# Reshaping a minibinder for a DUF669 protein

A tryptophan on one of the target's helices was the landmark of this site, with side chains from two of the binder's helices gathered around its broad ring. The target was a DUF669 domain-containing protein from Eubacteriales, and the design was a helical minibinder of 94 residues. Every structure and binding effect here was predicted by computer, not measured.

The target sequence: MIRKPKNWENVKAATERIQLPVGGYIVKIVAAKTVSYNTDMGGQIDRLEIALDIAEGEYKGFYQADYDSGKRQSEDYKWKGVLRQYLPMEDGSENDEWRKSSLKAMMEAIEDSNGGYRYDWDKPESQLKGKTVGCVFRLEEWAMNDKKGWKAQPFKFVPVEAIHSGKFKIPKFKPHKDYQNDTPDNFQSDSRPASSAPAPSAYDPIDDEGDLPF

The starting binder: DDDDDDMDPNEMAEMYDVIVELRKALGPTKADKIFKEMYKAVKKNKVKKFKKKMKALKKKRPEVYDHVLDLYFDILAMGAKALERIMKAIAAEQ

Modelled complex:
């Protein structure tokens, strides 16, 4: 027989942190704003940051729940569902053409997802709040304080119809720079003692400078 | 099957800026040698060999080394063609 613990009504139940599986989701834009950052190499980045949450299905409200839980532990906890979009600078560079192309794809995905909506260039980006769009996520490795894991991150917007029809691609996962084994598991297996490894393959010609396209 | 190597323009723009900053920090000649080694290592998925070649950089300029490794894994995720495309774009603007 289980005896009722003292002070039971005041005990806070342990909760497990839910992981978002990598995939495509229908999302709602929670906020959008242009921000500027300085890089630690002395550059400056101006970009659009779009906060989002899962709008439909099993994981609806995932980022709101994560945020509420995180705020209980730290007042500085940040919203985690953010897509970042670089903005055109109108400098004529090919880099600027990539910014324009990406921004156009993003805007078309949003417009195609919200019947009749067109982005009003005379109004601030906050007009995007409340819009629904498809979002493809990418699996990214994190590592901190001898711990590591994987999480799904917003990667790009697509039309809602692309999610409904399943016509989207999950991009290649992104490992963390401190990843030290050949597989994405958290066991460091003993590497075979390879100190007596044979001489480099006789066909190191594939490291030939002739294979470089630049 | 080349679909897995999609070059997302937003990431291309970000990596272009990182590569330009690295070229400023190291000088174009040294930076471009590192990018050539990066291209070879990404294509063959030989990160340990790449890190070994970067040991001198890690000792002399550890902050720059961290950015080089970050770039390596960004390029690994997009494919080596992303690096090729960026380097051609930079050369066209020189």
């Amino acid at each position: 027989m289980i005896r009722k613990p003292k002070n039971w009504e005041n005990v806070k139940a342990a909760t497990e942190r839910i992981q978002l599986p990598v995939g495509g989701y229908i999302v709602k834009i929670v906020a959008a704003k242009t921000v500027s950052y300085n890089t630690d190499m002395g550059g400056q980045i101006d970009r659009l940051e779009i906060a989002l949450d899962i709008a439909e299905g099993e994981y609806k409200g995932f980022y709101q729940a994560d945020y509420d839980s995180g705020k209980r532990q730290s007042e500085d906890y940040k919203w985690k569902g953010v897509l970042r979009q670089y903005l055109p600078m109108e400098d004529g560079s090919e880099n600027d053409e990539w910014r324009k192309s990406s921004l156009k794809a993003m805007m078309e995905a949003i417009e195609d997802s919200n019947g009749g909506y067109r982005y009003d260039w005379d109004k601030p980006e906050s007009q995007l709040k409340g819009k629904t769009v498809g979002c493809v996520f990418r699996l990214e490795e994190w590592a901190m304080n001898d711990k590591k894991g994987w999480k799904a991150q917003p990667f790009k917007f697509v039309p809602v119809e692309a999610i409904h029809s399943g016509k989207f691609k999950i991009p290649k996962f992104k490992p963390h720079k401190d990843y030290q084994n050949d597989t994405p598991d958290n066991f460091q297996s003993d590497s075979r003692p390879a100190s007596s490894a044979p001489a480099p393959s006789a066909y190191d010609p594939i490291d030939d400078e002739g294979d470089l396209p630049f | 099957d080349d679909d897995d190597d999609d070059m997302d323009p937003n990431e291309m723009a970000e990596m272009y800026d990182v590569i330009v900053e690295l070229r400023k920090a190291l000088g174009p000649t040294k930076a471009d040698k590192i990018f050539k080694e990066m291209y070879k290592a990404v294509k063959k998925n030989k990160v340990k060999k790449f890190k070994k070649k970067m040991k001198a950089l890690k000792k002399k300029r550890p902050e720059v080394y961290d950015h080089v490794l970050d770039l390596y894994f960004d390029i690994l995720a997009m494919g080596a063609k992303a690096l090729e495309r960026i380097m051609k774009a930079i050369a066209a603007e020189q």

That tryptophan was W98, surrounded by the binder's P9, M12, Y16, R85, I86 and A89. Nearby, the binder's first helix met the target strand running from R84 to Y86. Its fourth helix lay along the target loop from K174 to K177, and its second and fifth helices held the target's hydrophobic tail, L212 to F214.

At each step, let's set one binder mutation against the current lead, the best design up to that point.

## Step 1: L69K

Against the starting design, L69K was predicted to leave a poorer binder. The leucine, in the fourth helix, had rested against the target's K177. The lysine touched the target's D182 and F187 instead, and the binder settled into a different position. Its K44 gained a salt bridge to the target's D211, but contacts with the target's F155 and F214 were lost. A positive charge may have been an awkward neighbour for K177, so the leucine stayed.

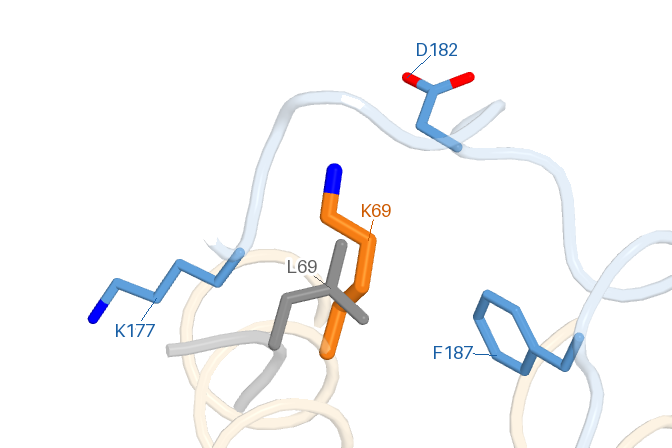
L69K, with the old side chain in gray, the new one in orange and the target's K177, D182 and F187 in blue. Each close-up shows one of several predicted models, with close polar atoms joined by dashes; the text goes by what most predictions agree on, which may be fewer bonds.

## Step 2: E21F

With E21F, predicted binding came out about equal to the current lead's. In the first helix, the glutamate had hydrogen-bonded to the target's T39 and touched its M41. Phenylalanine gave up the bond but kept M41, which the binder's V18 now reached too. Hydrophobic contact perhaps made up for the polar loss, and the lead was unchanged.

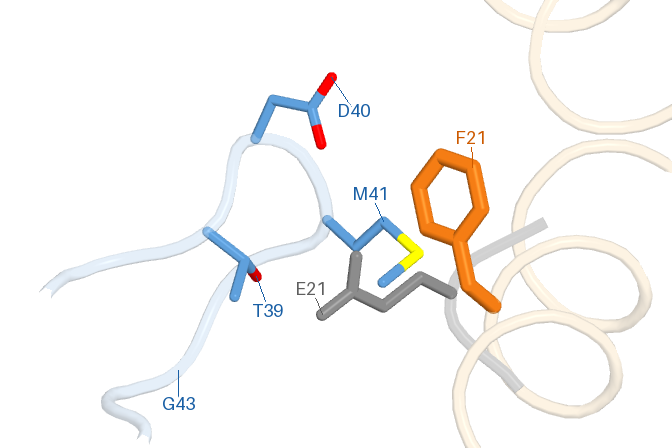
E21F beside the target's T39, D40, M41 and G43.

## Step 3: D74S

Edited by D74S, the binder was expected to hold the target far more strongly. This fourth-helix aspartate had formed a salt bridge with the target's K174, and serine made a hydrogen bond to the same lysine. The binder's D66 came into contact with the target's K177, while its D70 lost a salt bridge there.

Notice that the contacts alone hardly explained so large a gain. One possibility is that a small, neutral side chain cost less to strip of water as it approached the loop. D74S was carried forward.

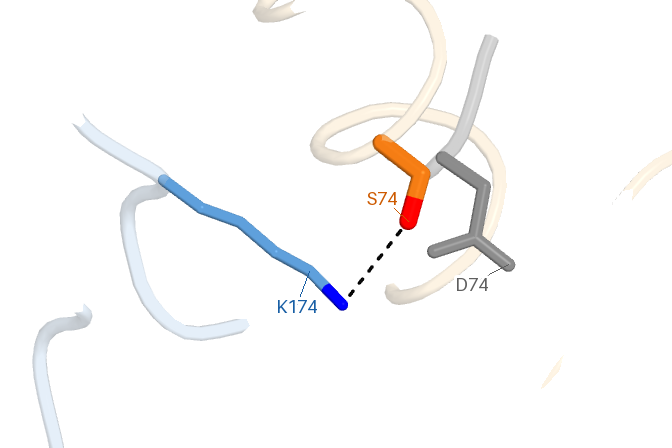
D74S beside the target's K174.

## Step 4: S74E

Within the new lead, S74E decreased the predicted affinity. Glutamate replaced the serine's hydrogen bond with a salt bridge to the target's K174, and the binder's D66 lost touch with the target's K177. Both acids had now paired with K174, and both had fared worse than serine. That suggested a small, uncharged partner suited this spot better than an opposite charge did. Serine stayed.

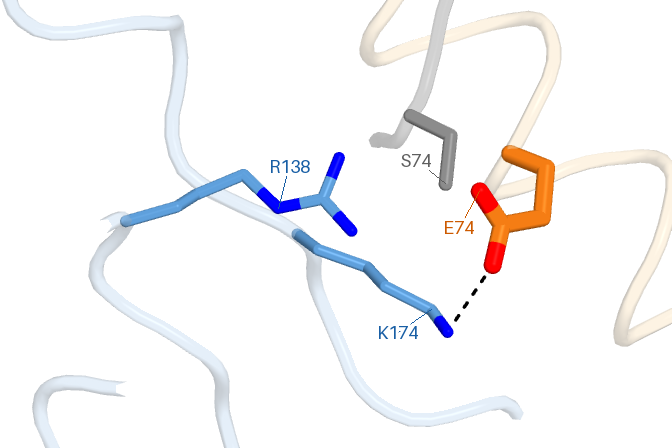
S74E with the target's R138 and K174.

## Step 5: N10L

Compared with the current lead, N10L was predicted to make a far poorer binder. The asparagine, early in the first helix, had hydrogen-bonded to the backbone of the target's R84 and Y86, and also to Q85. With leucine, the complex could no longer be modelled reliably. Leucine is similar in size but cannot donate or accept hydrogen bonds through its side chain, so it probably left the strand's polar groups unsatisfied. The mutation was dropped.

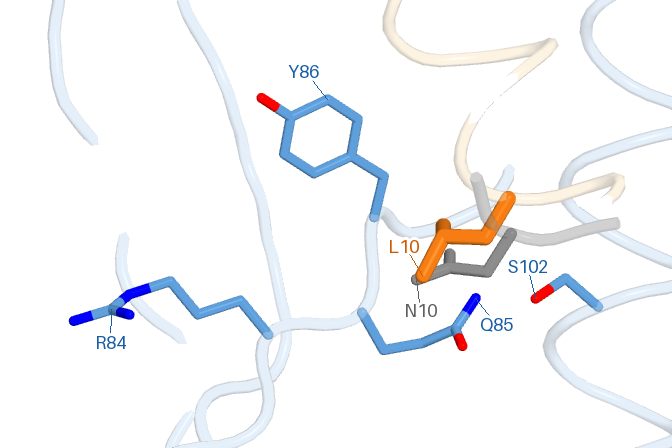
N10L among the target's R84, Q85, Y86 and S102.

## Step 6: R85Y

With R85Y, computed binding came out much the same as before. In the current lead, this fifth-helix arginine only grazed the target's W98, and tyrosine did no more. Two aromatic rings can stack well, but these apparently never came close enough to profit. Arginine was retained.

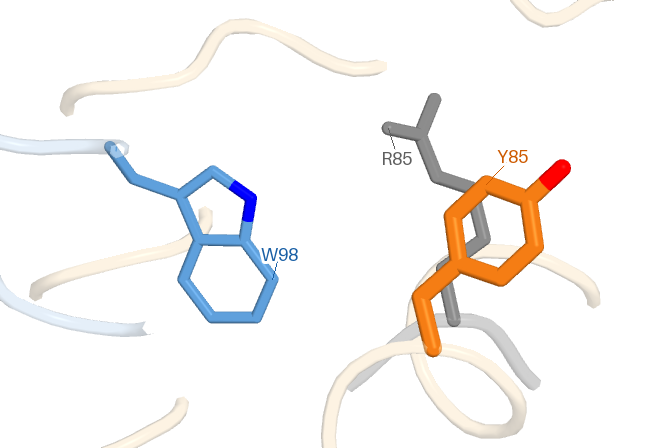
R85Y near the target's W98.

## Step 7: N10W

Given N10W, the binder was expected to bind far less strongly. Once again the asparagine's hydrogen bonds to the target's R84, Q85 and Y86 were at stake, and no trustworthy placement emerged. Tryptophan has a donor, but it is bulky and lacks the amide's acceptor. Together with leucine, it pointed to a need for compact hydrogen bonding here, and N10 stayed.

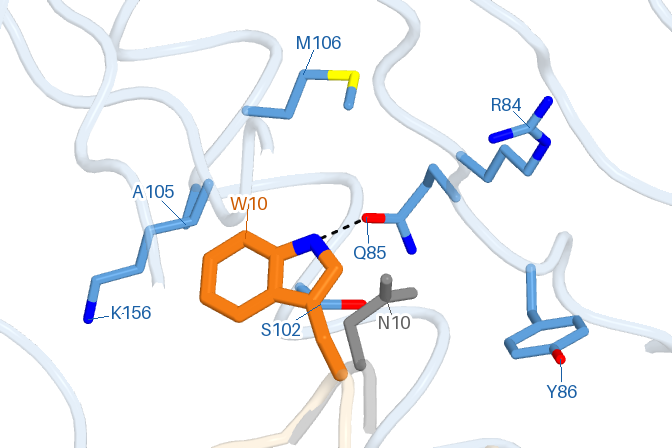
N10W with target residues including R84, Q85, Y86, S102 and M106.

## Step 8: A13M

The A13M mutation sharply decreased the modelled affinity. Alanine, about one helical turn beyond the binder's N10, had sat against the target's R99. With methionine, the binder's position became too uncertain for us to read new contacts. The likely trouble was space, since a helix lying close to its target may have room for only a methyl group. Alanine was kept.

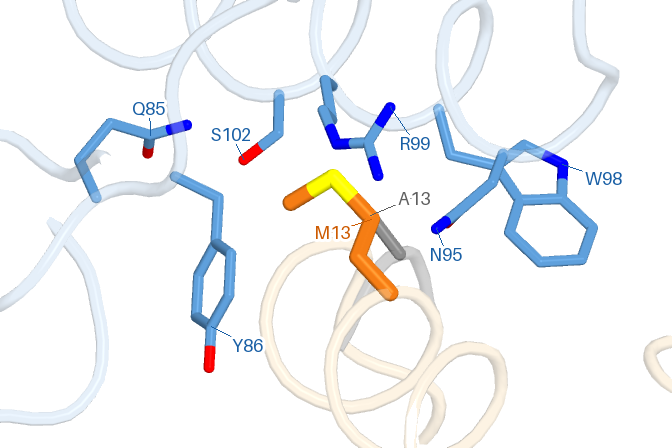
A13M among the target's Q85, Y86, N95, W98, R99 and S102.

## Step 9: F73I

Against the current lead, F73I was predicted to leave a weaker binder. The fourth-helix phenylalanine had spanned the target's P175, H176 and K177, whereas isoleucine reached only P175. The binder moved on the target, restoring the salt bridge from its D70 to K177 but breaking the hydrogen bond from its S74 to K174. Isoleucine branches right beside the backbone, and that shape may have sat badly against the loop. The lead stood.

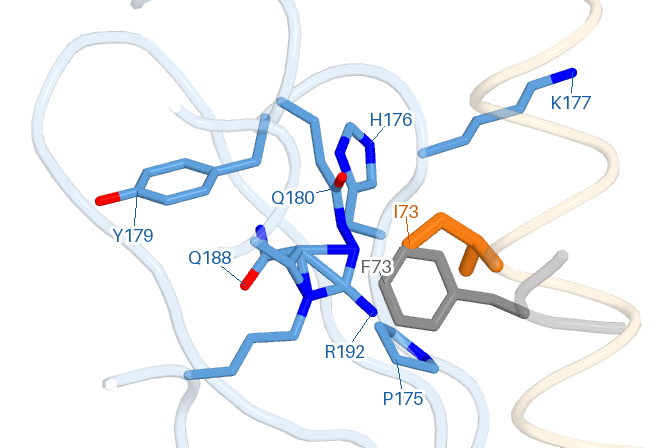
F73I with target residues including P175, H176, K177 and Y179.

## Step 10: K48D

With K48D, predicted binding came out about level with the current lead's. This third-helix lysine had only brushed the target's Q180, and aspartate put a negative charge near the target's D182. Elsewhere, the binder's K46 gained a salt bridge to the target's D204, while its K49 lost one to D207. The charges at this edge seemed to trade off, and the mutation was not adopted.

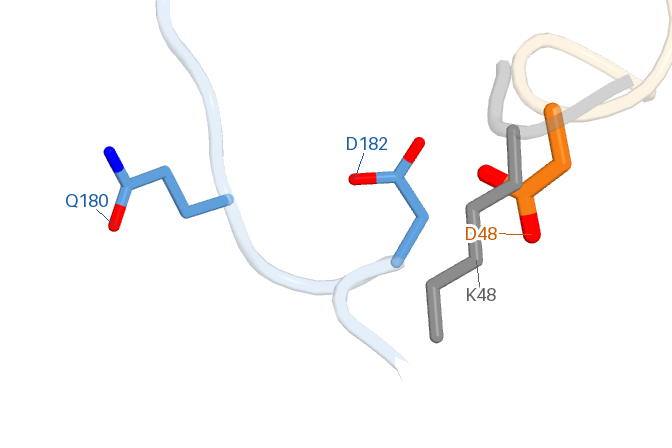
K48D near the target's Q180 and D182.

## Step 11: D17F

Edited by D17F, the binder was expected to bind about as strongly as before. The first-helix aspartate had formed a salt bridge with the target's R99. Phenylalanine lay against a different patch, the target's T39, G43, Q44 and I45. The newly covered surface plausibly repaid the lost charge pair, but with no net gain, aspartate remained.

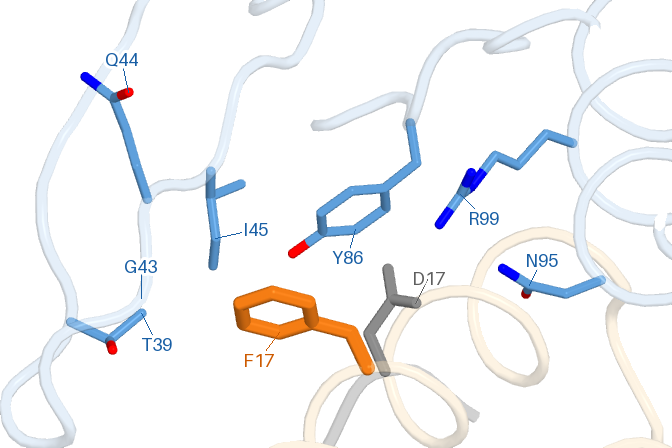
D17F with target residues including T39, G43, Q44, I45 and R99.

## Step 12: A13Q

Within the current lead, A13Q greatly decreased the predicted affinity. Glutamine replaced the small methyl group that had touched the target's R99, and no dependable arrangement of the complex was found. A polar side chain had now fared as badly as hydrophobic methionine. Their shared length seemed the likelier cause, and alanine stayed.

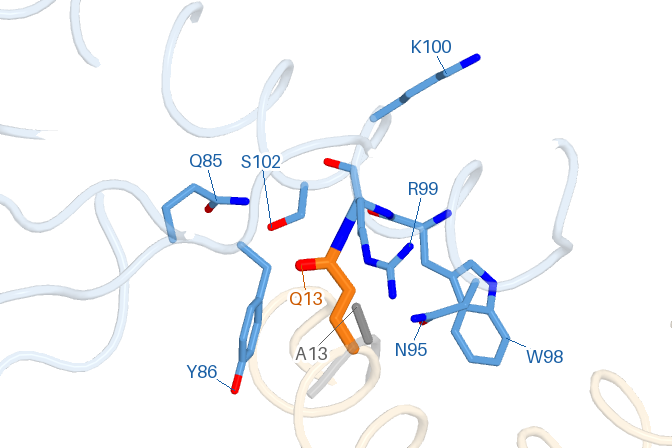
A13Q with target residues including Y86, N95, W98, R99 and S102.

## Step 13: F73A

Against the current lead, F73A was predicted to yield a better binder. Alanine gave up the ring's contacts with the target's H176 and K177 and kept only P175. But look at its neighbours: the binder's L76 now touched P175 and made a backbone hydrogen bond to the target's K172, and its D66 formed a salt bridge with K177.

Isoleucine had also kept only P175 and had done worse, so merely losing the ring was not the explanation. Alanine, unbranched and comfortable in a helix, may have let the surrounding residues settle against the loop. F73A joined D74S in the lead.

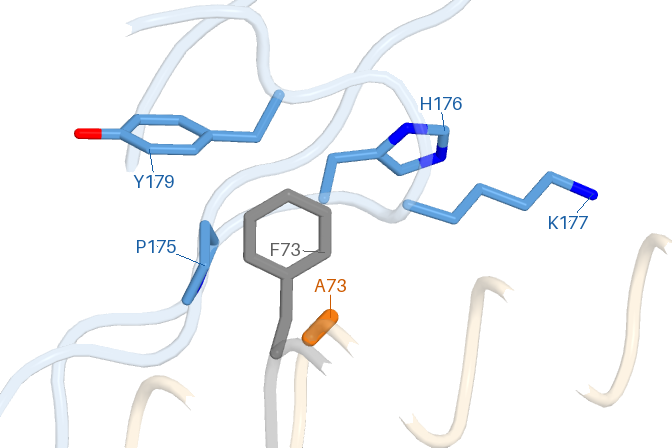
F73A beside the target's P175, H176, K177 and Y179.

## Step 14: D70E

With D70E, computed binding came out about equal to the new lead's. Both acids, in the fourth helix, simply rested against the target's K177, so the extra reach bought no new interaction there. A few contacts changed elsewhere, including loss of the backbone bond from the binder's L76 to the target's K172, with little overall effect. Aspartate was kept.

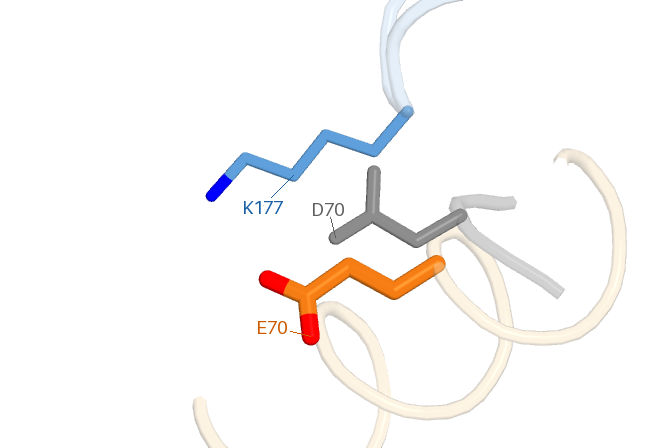
D70E beside the target's K177.

## Step 15: K44R

Carrying K44R, the binder was expected to bind about as well as the current lead. The second-helix lysine had made only glancing contact with the target's D207 and D208, while arginine formed a salt bridge to D207. A charge pair on this acidic loop may have been too exposed to water to add much. Lysine remained.

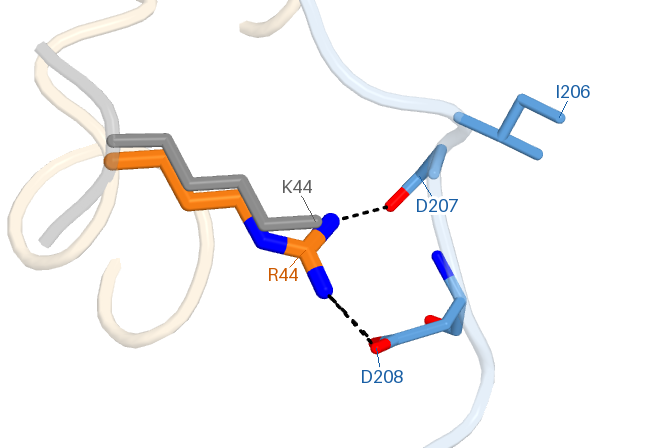
K44R near the target's I206, D207 and D208.

## Step 16: E93D

The E93D mutation increased the predicted affinity. Near the end of the fifth helix, glutamate had touched the target's S93. The shorter aspartate kept that contact, added one with the target's E94 and hydrogen-bonded to the backbone of E94. It also lay close to that residue's negative charge, but the snugger fit and the backbone bond apparently outweighed the repulsion. E93D was carried forward.

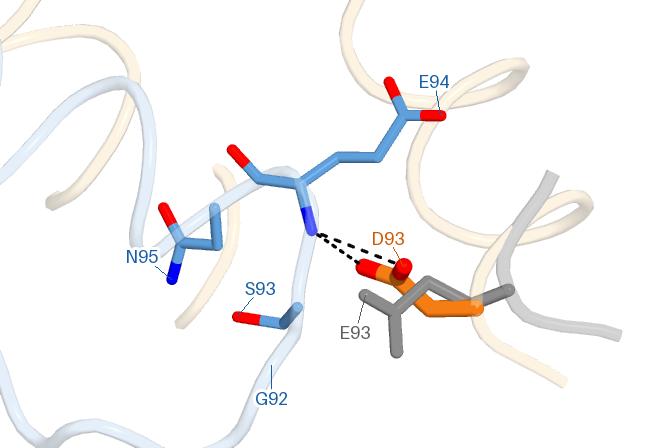
E93D with the target's G92, S93, E94 and N95.

## Step 17: A77H

Against the current lead, A77H was predicted to leave a poorer binder. The fourth-helix alanine had touched only the target's K174. Histidine kept that contact and hydrogen-bonded to the target's R138 and the backbone of K172, while the binder's L69 lost contact with the target's K177. The added contacts did not explain the decline, though a ring among these basic residues might have been crowded or costly to bury. Alanine stayed.

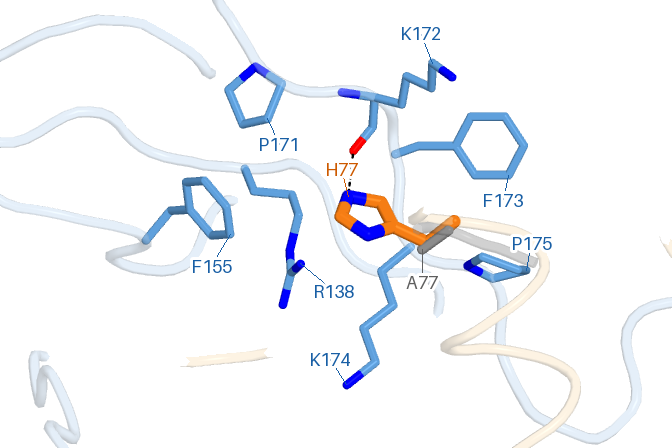
A77H with target residues including R138, K172, K174 and P175.

## What this target wants from a binder

The best design combined D74S, F73A and E93D. It was predicted to bind far better than the starting binder, with a confidently modelled interface.

The final binder: DDDDDDMDPNEMAEMYDVIVELRKALGPTKADKIFKEMYKAVKKNKVKKFKKKMKALKKKRPEVYDHVLDLYASILAMGAKALERIMKAIAADQ

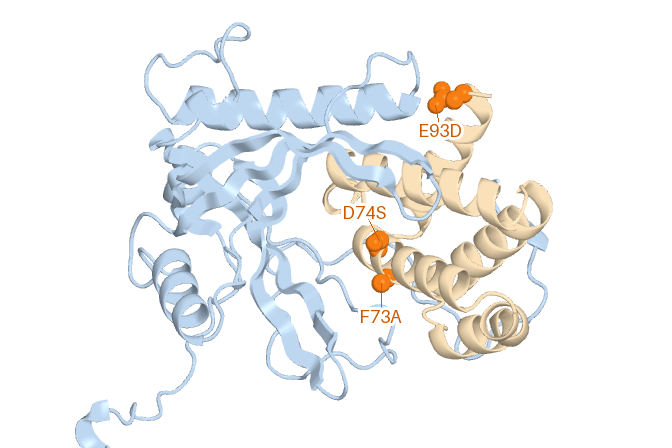
The whole final complex, with the target in pale blue, the binder in pale orange and the side chains that differ from the start as orange spheres.

The predictions favored keeping the binder's N10, whose amide engaged the target strand from R84 to Y86, and a tiny side chain at binder position 13. Hydrophobic replacements at the first and longer ones at the second brought the largest predicted losses.

Along the target's K174 to K177 loop, they favored small residues on the binder: alanine at 73 and 77, and serine at 74. Acids at 74, isoleucine at 73, histidine at 77 and lysine in place of L69 were the choices to avoid. At binder position 93, they preferred a short aspartate that could bond to the backbone of the target's E94.

Two hydrophobic clusters were present in both the starting and final models, although their members were never mutated. The binder's P9, M12, Y16, I86 and A89 surrounded the target's W98, and its F35, K36, Y39, L83 and M87 enclosed the target's F214. Binder positions 17, 21, 44, 48, 70 and 85 each tolerated the one alternative tried. Across the site, the predictions favored close fit and well-placed hydrogen bonds over added bulk or an extra salt bridge.